Reading a nanobody interface with an addiction module antidote protein

The starting design is a 124-residue nanobody that sits against an addiction module antidote protein from Pseudomonadota, mainly through CDR2 and CDR3. All structures and binding effects here are computed, not measured.

Target sequence: MALKITPFDAAEYFDDAESQAEFLADAFETGDATYIAHALGVIARARGMTAVAKNAGVTREALYKALSDKGDPRLSTLLGVTKALGLQLDVKPIGPGSLGA

Starting nanobody: EVQLVESGGGVVQPGGSLRLSCAASGFTLSDYVMYWYRQAAGIERELIASILRGKLTRYADSVKGRFTISRDNSENTMYLQMNSLRAEDTGLYYCVKGTLRLTDSEFEIELDHWGQGTLVTVSS

Structure prediction before any mutation:
Amino acid sequence: MALKITPFDAAEYFDDAESQAEFLADAFETGDATYIAHALGVIARARGMTAVAKNAGVTREALYKALSDKGDPRLSTLLGVTKALGLQLDVKPIGPGSLGA
Amino acid sequence: EVQLVESGGGVVQPGGSLRLSCAASGFTLSDYVMYWYRQAAGIERELIASILRGKLTRYADSVKGRFTISRDNSENTMYLQMNSLRAEDTGLYYCVKGTLRLTDSEFEIELDHWGQGTLVTVSS
């Protein structure tokens, strides 16, 4: 029997606030701005792109562009989106002998 | 060229253990979300474990507490430690590369490469 491959919808996989926060924390550990933007996009879609955009003070189209492969969101956009998702960014020191690799 | 090669499958008795390996080439494994899927005969493939780029792991309820996914970035290899094996764990086990992408209108994870699979048989 040939194997069937179906698209995996990450928004359905991260459907509660705790899993969304865990996904974002994991993404931030990579230090990869594009990946972090994509992770925010997954969560924003799970919460409703239009509602998140409204709460962040941007259009839905602007939010898509800011979080896309070709987007580089401004810090203000990042903070607006995280606040609209009910999240707060936190900073802690890197532990001894590790830089998050 | 992207390649994923699974190994470590075999025949074990119920309660036994196996460790599966997935050697990746053509890409850096830690830059992607990686998965283990399995397929029993006549059944659709089941996602059983994932490891995200940072290191967050998640498991299907059917294997939680018995299976552990991990990766060794220096060897560019992903592992699945399978303990307390049961007959229902019998199947073909695949490692899968996931890329988090933004398509024109959707945020999604694309399952863009699959290994050939390694067979695990749990028999009494």
């Amino acid at each position: 029997m040939a194997l069937k491959i179906t698209p995996f919808d990450a928004a359905e996989y991260f459907d509660d606030a705790e899993s969304q926060a865990e996904f974002l924390a994991d993404a931030f550990e990579t230090g990869d701005a594009t990946y972090i933007a994509h992770a925010l996009g997954v969560i924003a879609r799970a919460r409703g792109m239009t509602a998140v955009a409204k709460n962040a003070g941007v259009t839905r189209e602007a939010l898509y562009k800011a979080l896309s492969d070709k987007g580089d969101p401004r810090l203000s956009t990042l903070l607006g989106v995280t606040k609209a998702l009910g999240l707060q960014l936190d900073v802690k020191p890197i532990g001894p002998g590790s830089l998050g690799a | 060229e992207v390649q994923l090669v699974e190994s470590g499958g075999g025949v074990v008795q119920p309660g036994g253990s196996l460790r599966l390996s997935c050697a990746a080439s053509g890409f850096t494994l830690s830059d992607y979300v990686m998965y283990w899927y399995r397929q029993a005969a006549g059944i659709e493939r089941e996602l059983i474990a994932s490891i995200l780029r940072g290191k967050l792991t998640r498991y299907a309820d059917s294997v939680k507490g018995r299976f552990t996914i991990s990766r060794d970035n220096s060897e560019n290899t992903m592992y699945l430690q399978m303990n307390s094996l049961r007959a229902e764990d019998t199947g073909l086990y695949y490692c899968v590369k996931g890329t988090l992408r933004l398509t024109d209108s959707e945020f999604e994870i694309e399952l863009d490469h699959w290994g050939q699979g390694t067979l695990v048989t749990v028999s009494s």

Numbering runs sequentially along each chain, without an antibody scheme. CDR2 lies against target Y13, F14 and the acidic stretch from E22 to D32. CDR3 spans the target's helical surface around H38 and Y64 and reaches its loop at F8. Every mutation is in the binder and is made on the current lead, initially this design.

In CDR2, R58 rests against target Y13 and F14. How would you rate R58E?

Result: Most likely harmful to predicted binding. No reliable pose emerges, possibly because glutamate is repelled by nearby target E22.

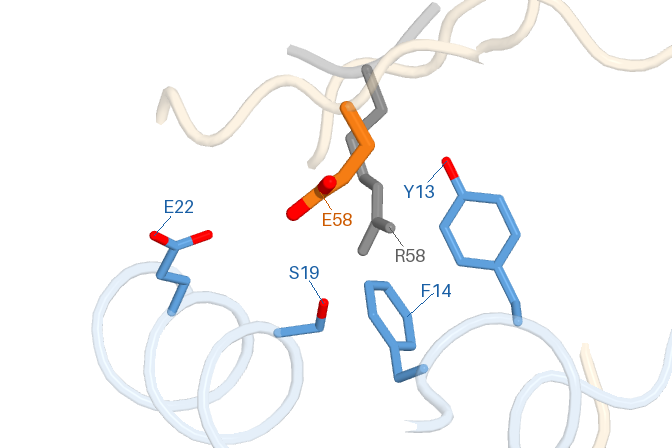
R58E beside target Y13, F14 and E22, with the old side chain gray, the new one orange and target residues blue. Throughout, dashed lines are the polar contacts of just the one model drawn; the description keeps to bonds found in a majority of the models.

Binder R53, also in CDR2, touches target T30 and Y35 and forms a salt bridge with D32. Is R53S favourable?

Result: No, it is predicted to be unfavourable. The mutant has no dependable placement, and losing the charge pair is the likely cause.

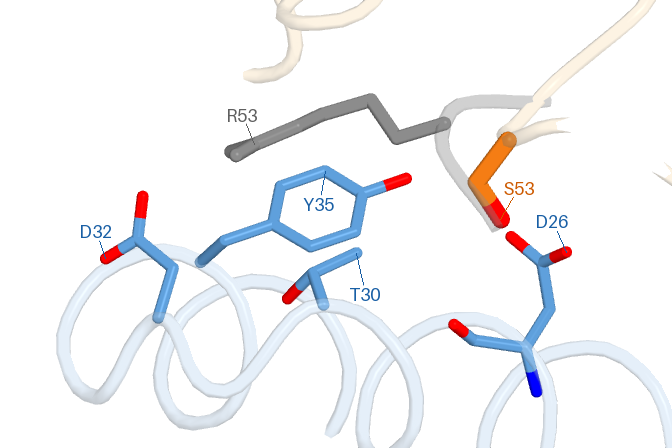
R53S overlaid on the earlier pose, near target T30, D32 and Y35.

R53 pairs with target D32, while L102 in CDR3 touches target S68. What would you expect from R53L/L102N?

Result: Expect weaker binding. The pose is uncertain. Leucine cannot keep the salt bridge, but this mutant alone cannot separate the two mutations.

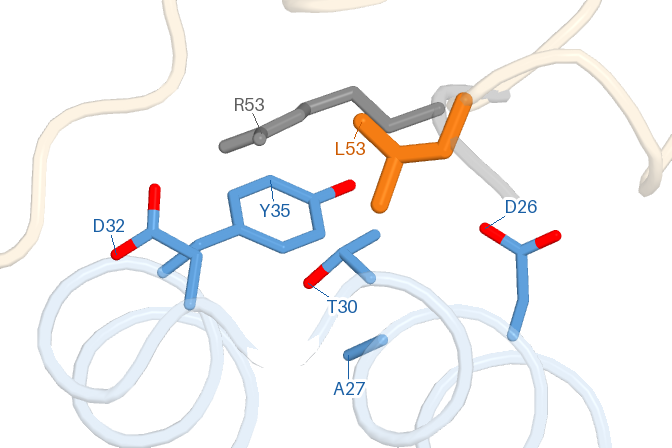
R53L overlaid on the earlier pose, near target D26, D32 and Y35.

L100 in CDR3 lies against target Y35 and H38, its backbone hydrogen bonding to the latter. How does L100R alter recognition?

Result: Predicted recognition worsens, with no convincing pose. A long, charged side chain probably suits this aromatic surface less well than leucine.

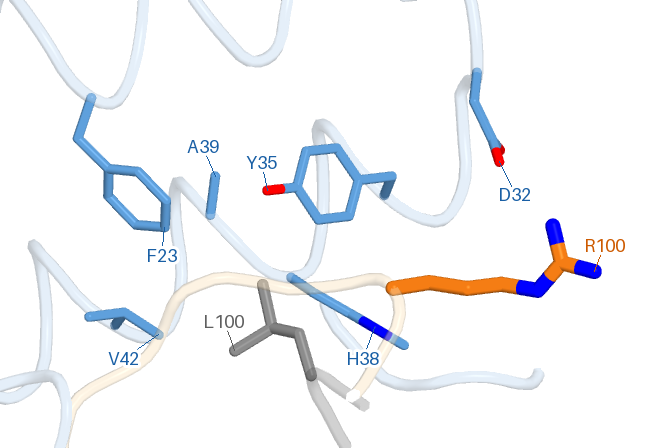
L100R overlaid on the earlier pose, near target F23, Y35 and H38.

L111, late in CDR3, contacts target F8. Assume L111F is introduced: is binding predicted to drop?

Result: No, it is predicted to stay level, and the current lead stands. The ring finds no lasting contact, suggesting that the leucine contributes little.

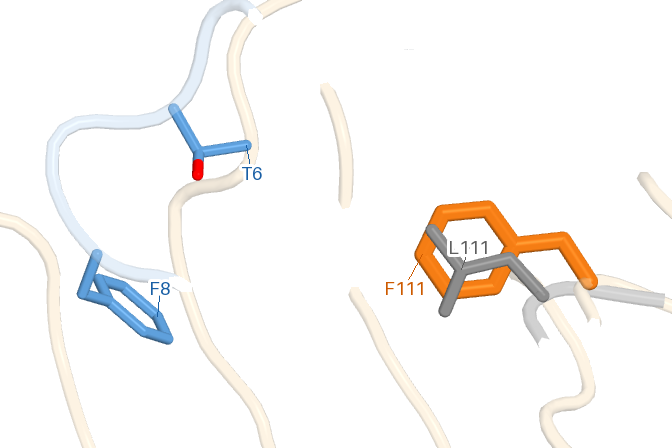
L111F beside target T6 and F8.

L102 leans on S68 in a target loop. How would you rate L102N alone?

Result: Most likely beneficial to predicted binding, and it becomes the current lead. N102 hydrogen bonds to target H38, D69 and the T34 backbone, keeps touching S68, and pairs backbones with D69. Binder S50 loses its bond to target Y13, but an amide that both donates and accepts hydrogen bonds seems to more than compensate. This points to R53L as the liability in R53L/L102N.

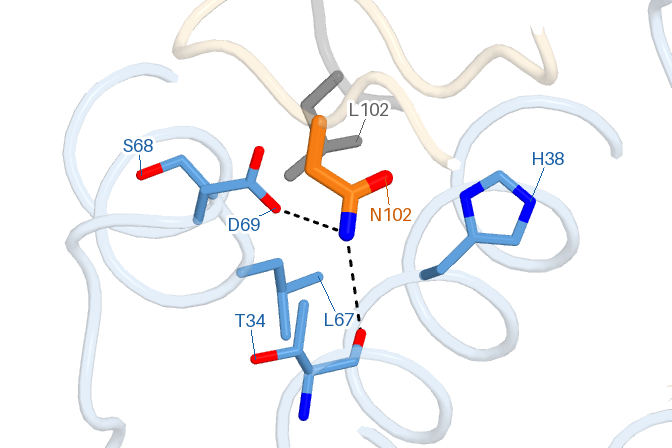
L102N among target T34, H38, S68 and D69.

E108 in CDR3 rests on target P7. Is E108V a favourable change?

Result: Yes, it is predicted to be favourable, and it joins L102N in the current lead. Valine touches the same proline, so the gain plausibly comes from matching a nonpolar ring, or from removing negative charge near an acidic target.

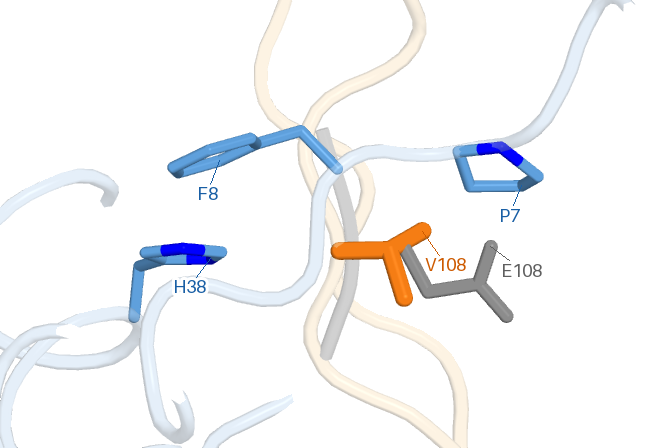
E108V beside target P7 and F8.

In CDR2, L52 now contacts target F14, F23 and D26, while R53 meets target D32 and Y35. What would you expect from L52W/R53D?

Result: Expect much weaker binding, with no trustworthy pose. Aspartate may repel target D32 and tryptophan may crowd its site, though their shares cannot be separated.

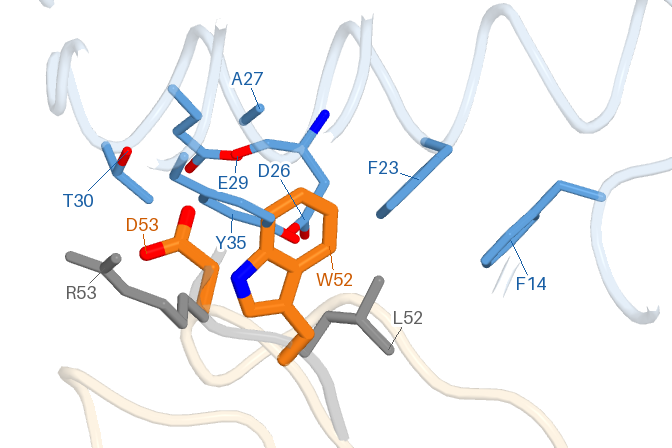
L52W/R53D overlaid on the earlier pose, near target F14, F23, D26 and Y35.

L52 touches target F14, F23 and D26, and K55 bonds to that same aspartate through its backbone. How does L52F/K55S alter recognition?

Result: Predicted recognition improves, and both mutations enter the current lead. F52 nestles among target F8, F14 and F23, while S55 keeps the backbone bond. Binder L111 loses its hold on target F8. Aromatic clustering is a plausible reason for the gain, but neither mutation is tested alone.

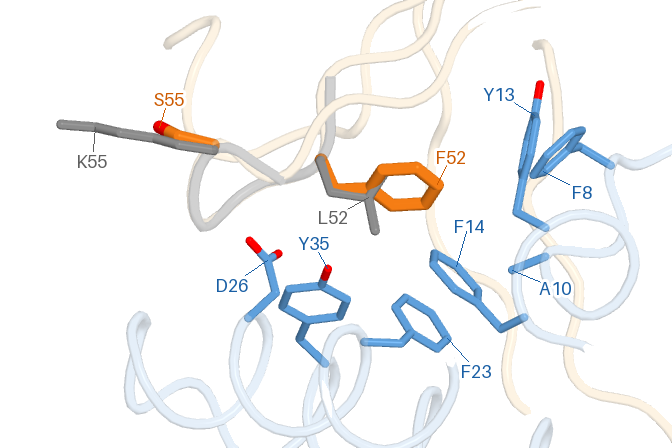
L52F/K55S with target F8, F14, F23 and D26.

V108 sits on target P7. Assume V108L is introduced: is binding predicted to drop?

Result: No, it is predicted to hold steady, so valine stays. Leucine reaches target D9 as well as P7, but either nonpolar side chain appears sufficient.

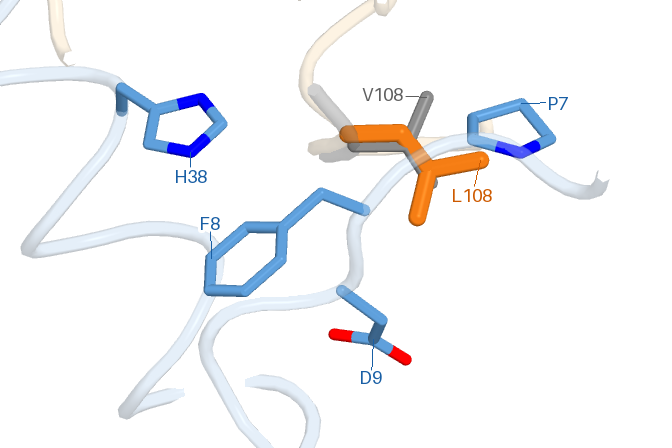
V108L beside target P7 and D9.

N102 bonds to target T34, H38 and D69, and F107 in CDR3 lies against target H38, G41, M49, Y64 and L67. How would you rate N102L/F107I?

Result: Most likely very harmful to predicted binding. The pose shifts, putting L102 against target H38, G41, V42 and R45, and I107 against only V42 and R45. Losing the polar network and the ring's packing together probably explains the large drop.

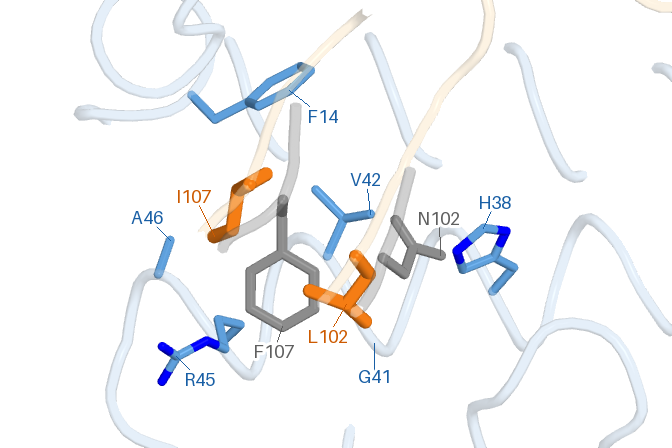
N102L/F107I near target H38, V42 and R45, with the old binder overlaid on the new pose.

F107 spans the target's helices from H38 to L67, while I109 touches target F8 and pairs backbones with it. Is F107L/I109T favourable?

Result: No, it is predicted to be strongly unfavourable. L107 meets target G41, V42 and R45 but misses M49, Y64 and L67. T109 still touches target F8, without the backbone bond. Either loss could contribute.

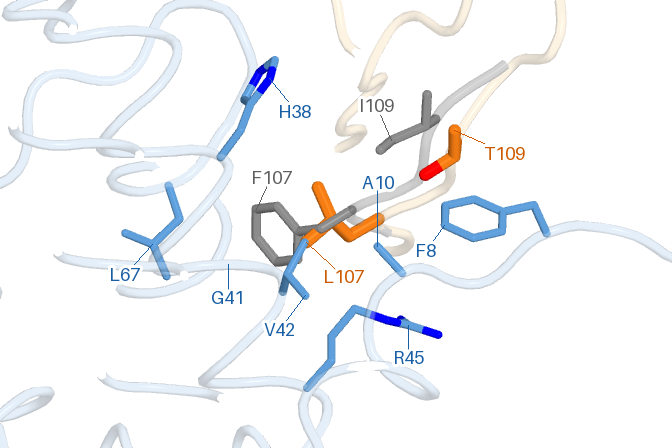
F107L/I109T with target F8, G41, V42 and R45.

F107's ring lies by target G41 and reaches M49, Y64 and L67. What would you expect from F107W alone?

Result: Expect weaker binding. W107 settles on target G41, V42 and R45, and binder N102 loses its bonds to target T34 and H38. The larger ring apparently fits differently and disturbs the rest of the loop, so being aromatic is not enough.

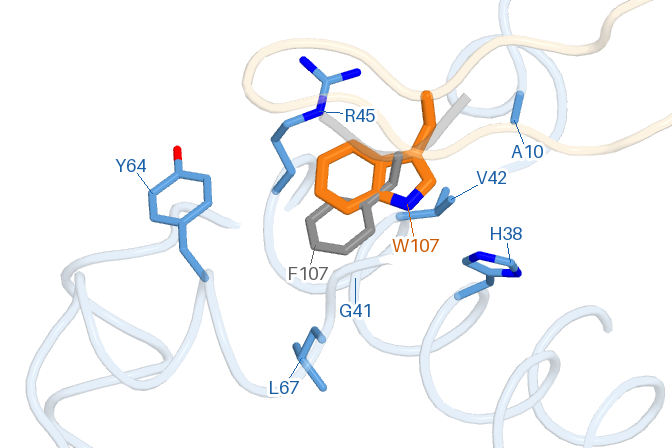
F107W among target G41, V42, R45 and Y64.

R53 lies against target Y35 and pairs with D32. How does R53W alter recognition?

Result: Predicted recognition worsens sharply. W53 touches target F23, A27 and Y35 and makes a backbone bond to D26, but the salt bridge is gone and binder N102 loses bonds to target T34 and D69. Together with the serine, leucine and aspartate mutants, this suggests that the position needs its positive charge.

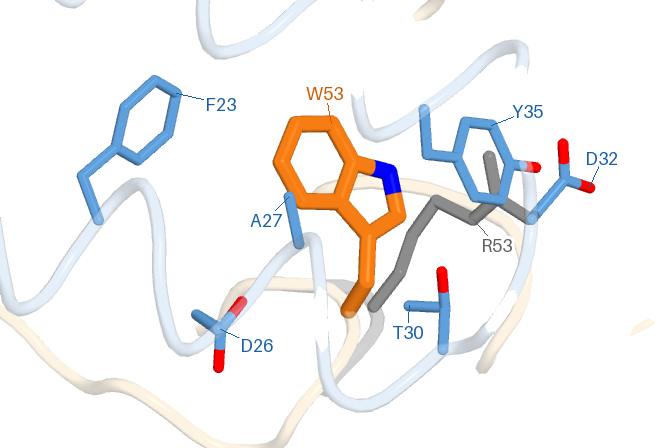
R53W among target F23, A27, D32 and Y35.

In the current lead, L111 only grazes target T6 and F8. Assume L111F is introduced here: is binding predicted to drop?

Result: No, it is again predicted to stay level, and leucine remains. The ring now contacts target I5 and F8, and the contacts do not explain why this brings no gain.

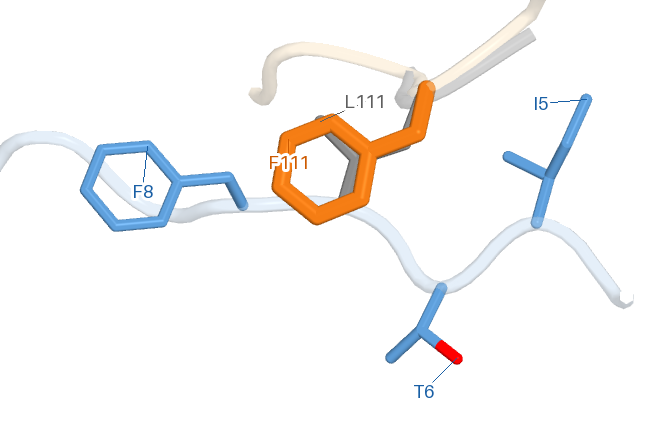
L111F beside target I5, T6 and F8.

T103 in CDR3 just brushes target Y64 and S68. How would you rate T103M?

Result: Most likely neutral for predicted binding, so threonine stays. Methionine makes no persistent contact, probably because it lies at the interface's rim.

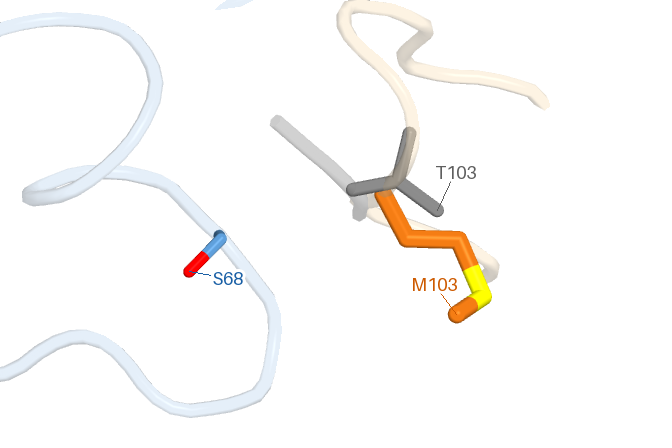
T103M beside target S68.

The best design carries L52F/K55S/L102N/E108V. It is predicted to bind far better than the start, with a confidently modelled interface.

Final nanobody: EVQLVESGGGVVQPGGSLRLSCAASGFTLSDYVMYWYRQAAGIERELIASIFRGSLTRYADSVKGRFTISRDNSENTMYLQMNSLRAEDTGLYYCVKGTLRNTDSEFVIELDHWGQGTLVTVSS

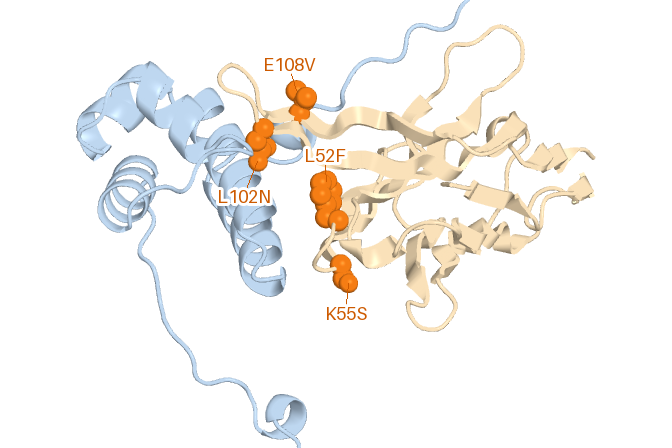
The final complex, with the target pale blue, the binder pale orange and side chains that differ from the start as orange spheres.

In CDR2, the predictions favour arginine at 53 to pair with target D32, and a backbone at 54 to 56 that hydrogen bonds to target D26. Phenylalanine at 52, introduced with serine at 55, suits the target's cluster of F8, F14 and F23. Arginine at 58 rests on target F14 and pairs with E22.

In CDR3, they favour leucine at 100 against target Y35 and H38, asparagine at 102 among target T34, H38 and D69, and phenylalanine at 107 against the helices. Valine or leucine at 108 covers target P7, and isoleucine at 109 lies along target F8. Added bulk at binder 103 or 111 brings no predicted benefit. The predictions argue against replacing binder R53, placing an acid at 58 or arginine at 100, and exchanging F107 for tryptophan or, on the evidence of double mutants only, a smaller aliphatic side chain.